Engineer: The target is large ribosomal subunit protein uL22: METKAKLKYARISPRKVRRVTDVIKGKKAGDAMINLEFLPHRGSKIVAKILKSAMANAEQKKVADPESMKVSGVFVDQGPTMKRMKPRAMGRADTIRKRSSHITVILEE

The starting nanobody, numbered sequentially, is: QVQLVESGGGLVQPGGSLRLSCAASRSISSIWVVGWYRQAPGKERESVASHYKNGTTNYADSVKGRFTISRDNAKNTVYLQMNSLKPEDTAVYYCTTRGLFEDEESWGQGTQVTVSS

Predicted structure:
């Protein structure tokens, strides 16, 4: 049995997300959730929500214990980069680039 | 909604021990995390101990080595064994539970612990 959840357009760079996702790959989903609670990165809250969604999907598919499922895949793809103008600064056209990520978590029995 | 009732608080001398109990209105065997918080007068609530379903525990630095959290699924009860008590442990202690898919804890009414001569 395999289930997954995906978040597109997460407002975090792929590099910062991979820092978090490397910690959880190969672990039981319940253990991964606990590890994510102790990581001091903004990306850990984002990844935790995706992992919760994957476990909820497993529960809907009648998996008796989603927490015992293995995090078998974690994929982070680059999403769009948004340009944001620097507000009301000295009239110059400055841009700020806001990177995003598409994040997939796969659980397997 | 889980109802939580704490007991076991009281007055104890420094260096003494107490065991707090928390009776839950429903099974705790499936609850992802149970824990204890405390709030001293004039201070913010702080986490004291947590016990996760997989057996993992976490403690505040101020209580490590002195306090032990456990759960007894058969009795539907969470315990906090408090040893080597100090005056700074004086607070109202609250039992908490949180399910895996919940964002917020359920709370008991609290039990007073006073450590003084």
């Amino acid at each position: 049995m395999e289930t997954k959840a995906k978040l597109k357009y997460a407002r975090i760079s792929p590099r910062k997300v991979r820092r978090v996702t490397d910690v959880i790959k190969g672990k039981k989903a319940g253990d991964a959730m606990i590890n994510l609670e102790f990581l001091p990165h903004r990306g850990s809250k984002i990844v935790a929500k995706i992992l919760k969604s994957a476990m909820a999907n497993a529960e809907q598919k009648k998996v008796a214990d989603p927490e015992s499922m293995k995090v078998s895949g974690v994929f982070v793809d680059q999403g769009p980069t948004m340009k944001r103008m620097k507000p009301r600064a000295m009239g110059r056209a400055d841009t700020i680039r806001k990177r995003s990520s598409h994040i997939t978590v796969i659980l397997e029995e | 909604q889980v109802q939580l009732v704490e007991s076991g608080g009281g007055l104890v001398q420094p260096g003494g021990s107490l065991r707090l109990s928390c009776a839950a209105s429903r099974s705790i065997s499936s609850i992802w995390v149970v824990g204890w918080y405390r709030q001293a007068p004039g201070k913010e609530r702080e986490s004291v101990a947590s016990h996760y379903k997989n057996g993992t525990t976490n403690y505040a630095d101020s209580v490590k080595g002195r306090f032990t959290i456990s759960r007894d699924n058969a009795k539907n009860t969470v315990y906090l064994q408090m040893n080597s008590l100090k005056p700074e442990d004086t607070a109202v202690y609250y039992c908490t539970t949180r399910g895996l898919f919940e964002d917020e804890e359920s709370w008991g009414q609290g039990t007073q612990v006073t450590v003084s001569s």

Analyst: All structures and binding outcomes here are computed predictions, not assay measurements.

Engineer: Before I order N54G/T56I/N58S/F101N, does it hurt predicted binding?

Analyst: Yes, badly, and the model cannot place the binder reliably. In the parent sequence, N54 hydrogen-bonds to target D31, N58 rests on target F38, and F101 covers target K52, M55 and A56. Shrinking all three may remove too much contact.

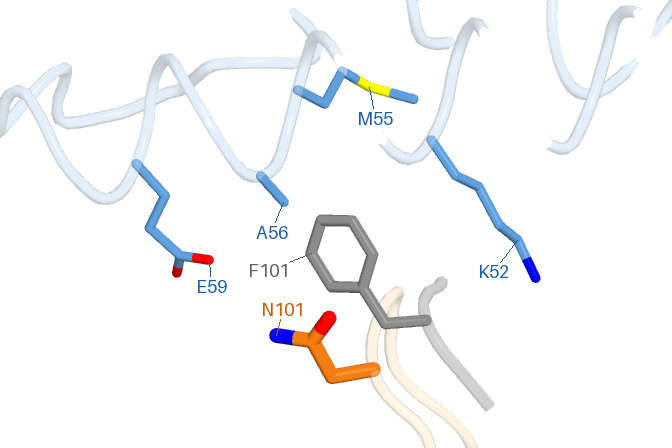
F101N beside target K52, M55, A56 and E59, with the old side chain gray, the new one orange and target residues blue. Here and below, any dashes link polar atoms that lie close in one sampled model; the text counts only contacts that most of the models share.

Engineer: Would K53E/N58Q/R98G/F101N be a step backward?

Analyst: Yes, a large predicted one, with no dependable pose. Binder K53 and R98 form salt bridges with target E67 and E37. Glutamate reverses the first charge and glycine deletes the second, which plausibly contributes.

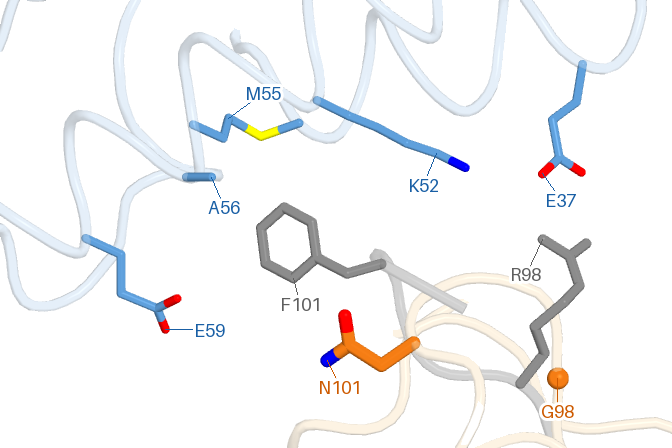
F101N/R98G laid onto the parent's pose, near target E37, K52 and M55.

Engineer: Is Y52W/T56V/L100F/D103E likely to strengthen binding?

Analyst: No, predicted binding falls sharply and placement is uncertain. Binder Y52 lies against target I34 and F38, while L100 meets target M33, M55 and E67. Larger rings may crowd either site.

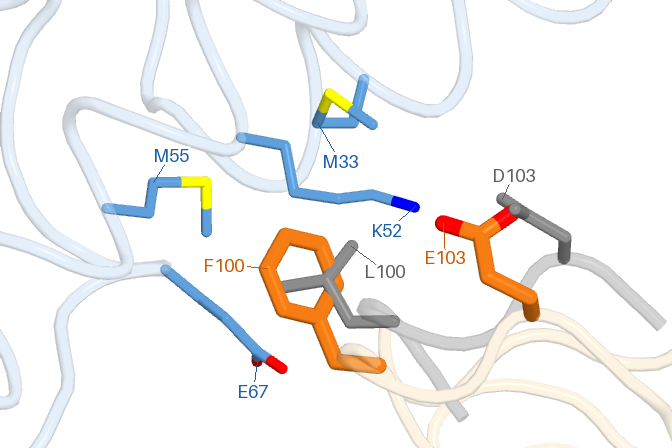
L100F/D103E near target M33, K52, M55 and E67.

Engineer: What does Y52R/L100F do to the strength of the complex?

Analyst: It weakens it greatly in the prediction, leaving no credible pose. Arginine replaces a tyrosine that combines hydrophobic contact with a hydrogen bond to target E37. L100F recurs, but again is not tested alone.

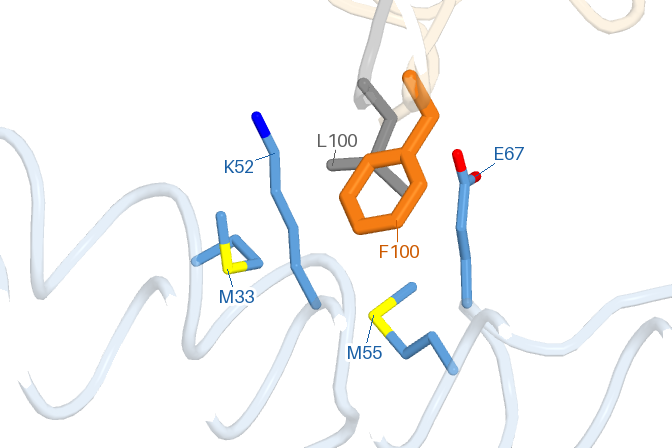
L100F near target M33, M55 and E67.

Engineer: Does L100R/F101V make the binder bind better?

Analyst: No, it is predicted to bind far worse, without a clear pose. Both original CDR3 residues contact target M55. Adding charge and removing a ring probably spoils that hydrophobic cover.

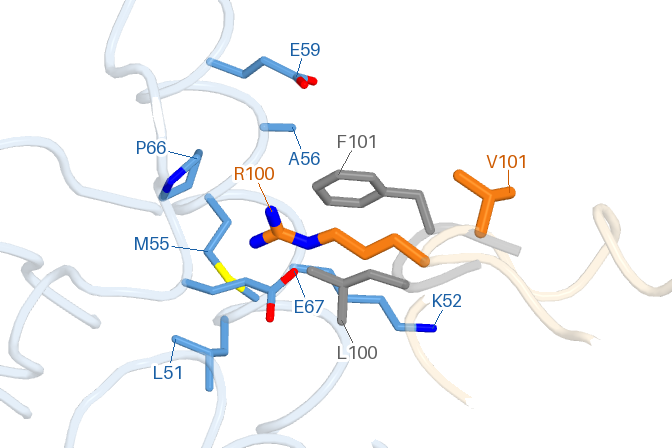
L100R/F101V laid onto the parent's pose, near target K52, M55 and E67.

Engineer: Consider Y52D/K53L/N54F/L100K. Does it raise, lower or preserve binding?

Analyst: It lowers predicted binding steeply, and the pose is unresolved. In the parent's arrangement, binder D52 would face the like charge of target E37, L53 could not form a salt bridge, and K100 would bring charge to the target's methionines. Any could matter.

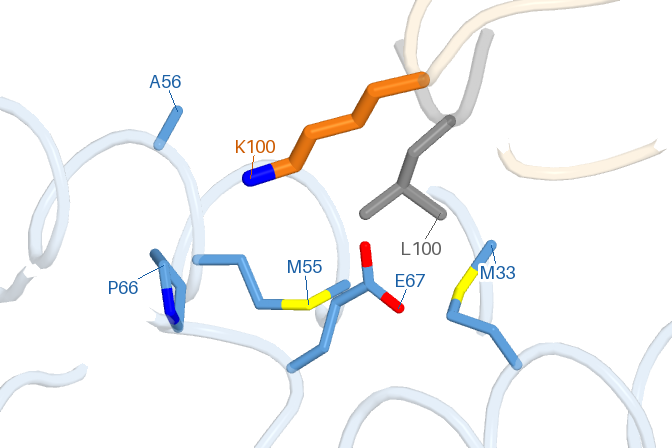
L100K laid onto the parent's pose, near target M33, M55 and E67.

Engineer: Does T56I/N58V hurt binding?

Analyst: Yes, predicted binding suffers. Binder I56 sits against target I34, which threonine only grazes, and V58 still meets target F38. These contacts don't explain the loss.

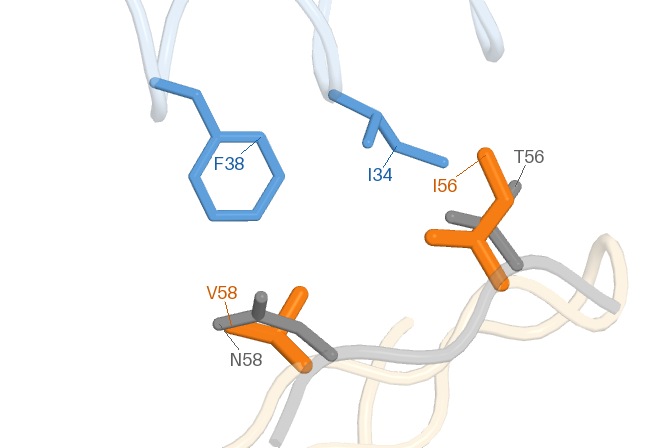
N58V/T56I beside target I34 and F38.

Engineer: Would N54D/L100G set the binder back?

Analyst: Yes, a long way in the prediction, with no trustworthy pose. Aspartate could repel target D31, asparagine's hydrogen-bond partner, and glycine leaves no side chain to cover target M33 and M55.

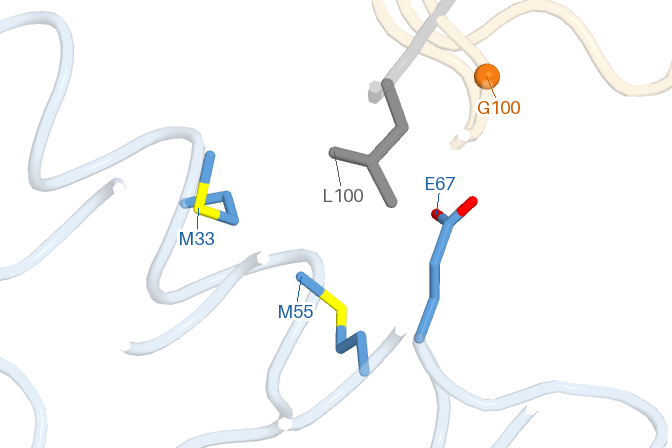
L100G laid onto the parent's pose, near target M33, M55 and E67.

Engineer: Is K53Y/N58Q/R98K/L100V likely to tighten binding?

Analyst: No, it is predicted to weaken it. Binder V100 and Q58 keep the old partners, and Y53 gains hydrogen bonds to target D31. However, the salt bridges to target E67 and E37 vanish, and binder K98 sits near the positive target K52. Those electrostatic costs may outweigh the gains.

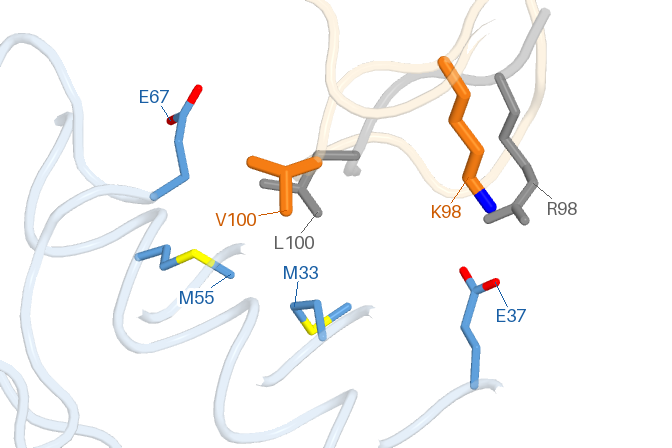
L100V/R98K near target M33, E37, M55 and E67.

Engineer: How does W32M/Y52D/N54T/N58F affect the complex?

Analyst: It greatly weakens predicted binding, and no pose is convincing. Binder W32 spans target M33, I34 and E37. Losing its ring and that of Y52, while adding an acid near target E37, may undo this patch.

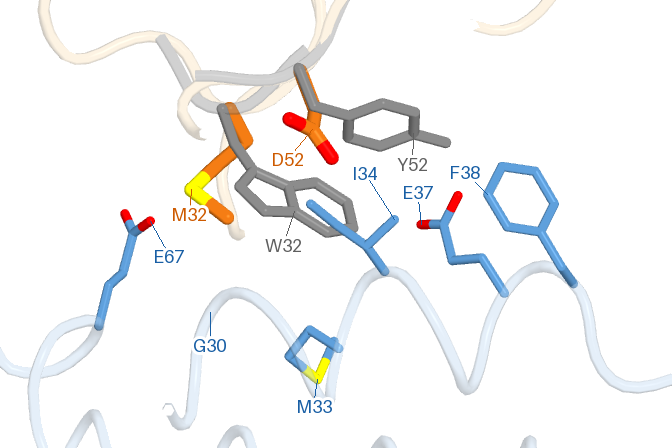
W32M/Y52D laid onto the parent's pose, near target M33, I34, E37 and F38.

Engineer: Does T56F/L100I improve binding?

Analyst: Yes, predicted binding goes up, and this becomes the parent sequence. Where threonine only brushes target I34, binder F56 lies against both I34 and F38 of the target. I100 keeps leucine's partners. The added hydrophobic contact is a plausible reason, though the two changes are not separated.

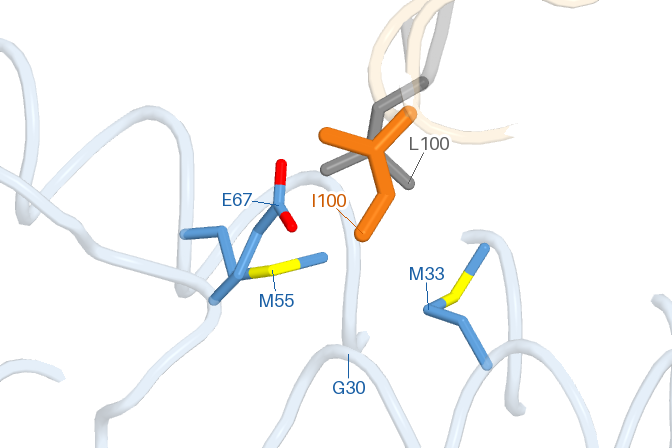
L100I near target G30, M33, M55 and E67.

Engineer: Consider Y52V/N54G/I100V/D103N. Is binding raised, lowered or preserved?

Analyst: It is far lower in the prediction, with placement unclear. These side chains cannot reproduce the hydrogen bonds from binder Y52 and N54 to target E37 and D31, or the salt bridge from binder D103 to target K52. The combined loss may be too much.

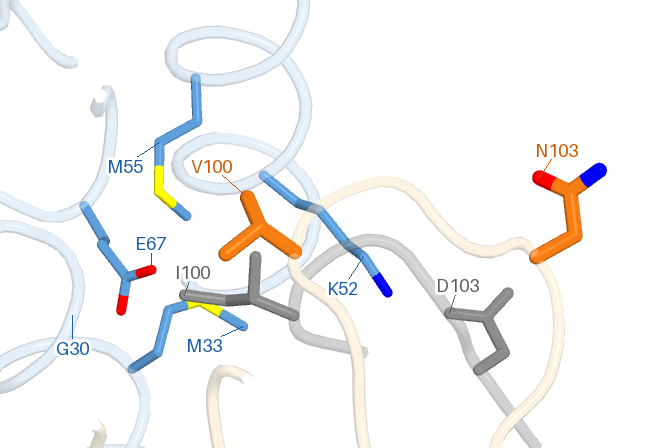
I100V/D103N near target M33, K52, M55 and E67.

Engineer: Before I order Y52I/R98E/E102Q/D103N, does it hurt binding?

Analyst: Yes, predicted binding suffers heavily, and the pose is unreliable. Target E37 would lose its partners Y52 and R98 on the binder and face another glutamate, a likely repulsion. The bridge to target K52 would go too.

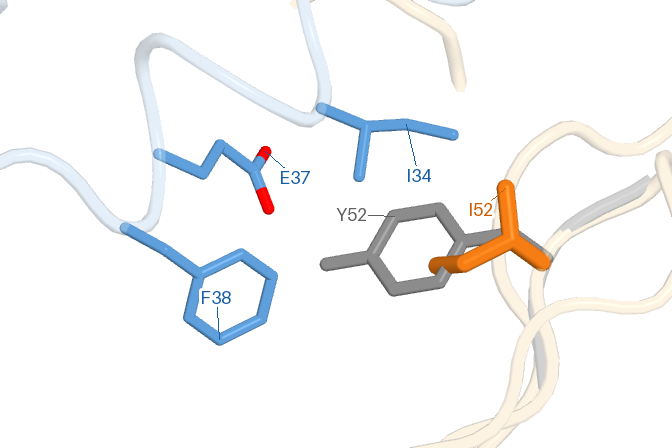
Y52I laid onto the parent's pose, near target I34, E37 and F38.

Engineer: Would S50Q/Y59S be a step backward?

Analyst: No, the prediction is more like standing still, so the parent sequence stays. Neither original residue contacts the target consistently. Afterward, binder Q50 just skims target F38 and S59 remains uninvolved.

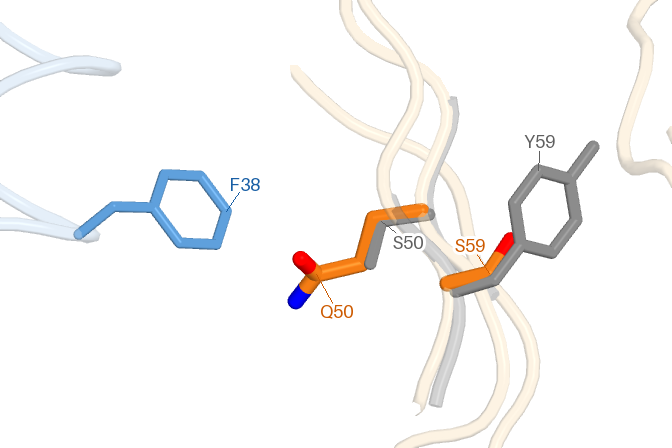
S50Q/Y59S near target F38.

Engineer: Is K53L/N54Q/N58K/D103I likely to strengthen binding?

Analyst: No, predicted binding is much weaker, with no settled pose. Leucine and isoleucine cannot maintain the salt bridges to target E67 and K52, and lysine brings charge beside target F38. The blame cannot be divided.

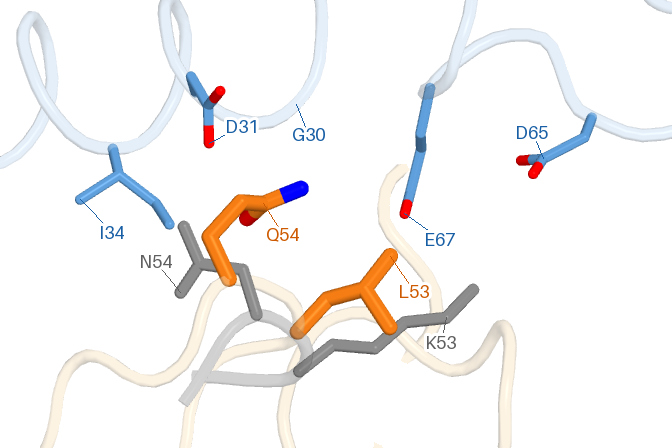
N54Q/K53L near target D31, I34, D65 and E67.

Engineer: What does N54H/Y59S do to the complex?

Analyst: It weakens it greatly in the model. Histidine loses asparagine's hydrogen bond to target D31 and only grazes target G30, D31 and E67. Binder S59 makes no lasting contact and was part of a neutral pair earlier, so N54H is the likelier cause.

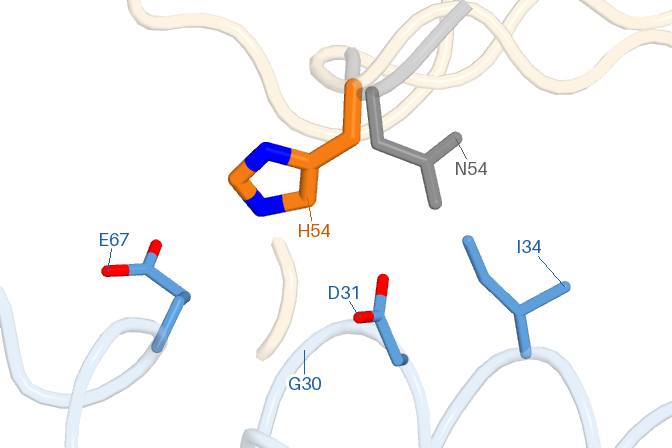
N54H near target G30, D31, I34 and E67.

Engineer: Does W32F/N54H make it bind better?

Analyst: No, it is predicted to bind worse. Binder F32 keeps target M33 and I34 but loses tryptophan's contact with target E37. Binder H54 again lacks the bond to target D31, supporting the suspicion that histidine fits poorly.

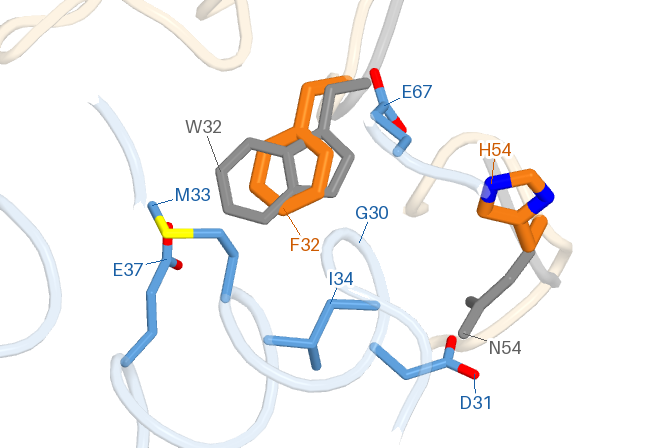
W32F/N54H near target D31, M33, I34 and E37.

Engineer: Consider Y52F/N54K/R98V/F101P. Which way does binding go?

Analyst: Sharply down in the prediction, without a reliable pose. Phenylalanine lacks tyrosine's hydroxyl and valine lacks arginine's charge, so target E37 would lose both polar partners. Proline may also distort CDR3.

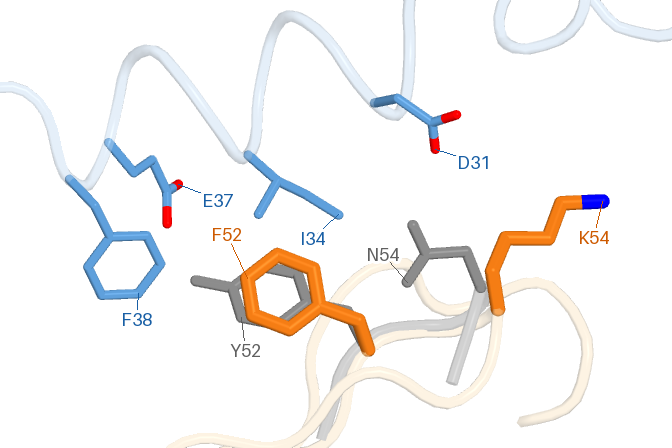
Y52F/N54K laid onto the parent's pose, near target D31, I34, E37 and F38.

Engineer: Does W32F/Y52G/Y59S/F101K hurt binding?

Analyst: No, it is predicted to help, and it becomes the parent sequence. The pose shifts. Binder F32 leaves target I34 and E37, retains target M33 and reaches target G30, M55 and E67. Binder G52, S59 and K101 make only glancing contacts, but binder V33 now meets target I34, and framework S47 hydrogen-bonds to target E37.

Some contacts go: binder N54 with target D31, binder F56 with target F38, and binder I100 with target M33. Smaller side chains at binder positions 32 and 52 may let the nanobody settle differently, though no single change can be credited.

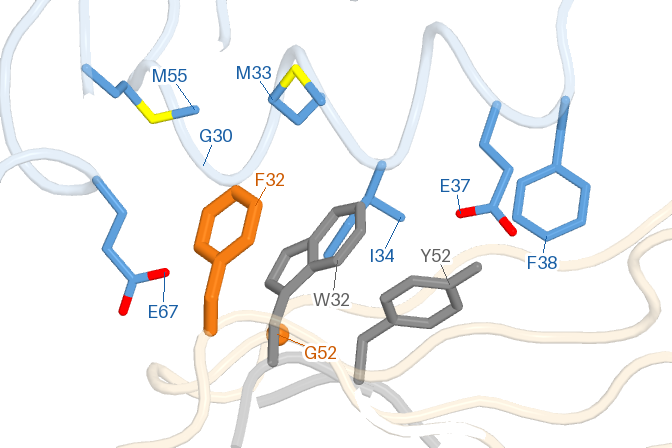
W32F/Y52G near target G30, M33, I34, E37, M55 and E67.

Engineer: Which design is best overall?

Analyst: The one carrying W32F/Y52G/T56F/Y59S/L100I/F101K. It is predicted to bind far better than the start, with moderate confidence in its interface.

Its sequence is: QVQLVESGGGLVQPGGSLRLSCAASRSISSIFVVGWYRQAPGKERESVASHGKNGFTNSADSVKGRFTISRDNAKNTVYLQMNSLKPEDTAVYYCTTRGIKEDEESWGQGTQVTVSS

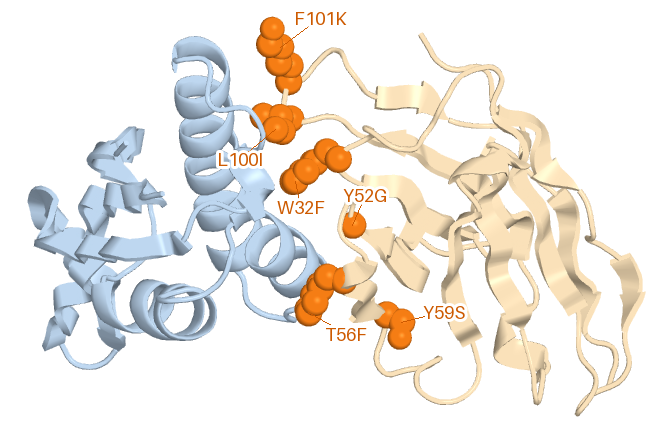
The final complex, with the target pale blue, the binder pale orange and side chains that differ from the start as orange spheres.

Engineer: What does this target want from a binder?

Analyst: The predictions favor hydrophobic cover on its helices. Aromatic binder F32 lies over target M33 and M55, aromatic F56 and small V33 meet target I34, and aliphatic I100 covers target M55, A56 and P66.

They also favor positive partners for its acids: binder R98 for target E37, and binder K53 for target D65 and E67. Binder Y37, S47 and S50 add hydrogen bonds to target E37, while binder N54 and N58 bond to target S68 and N35.

They argue against acids facing target D31, E37 or E67, and against histidine at binder position 54. Charged, aromatic or glycine residues at binder position 100 also fare badly, though always alongside other changes. The rings at binder positions 52 and 101 appear dispensable, but only in the combination that shifts the pose.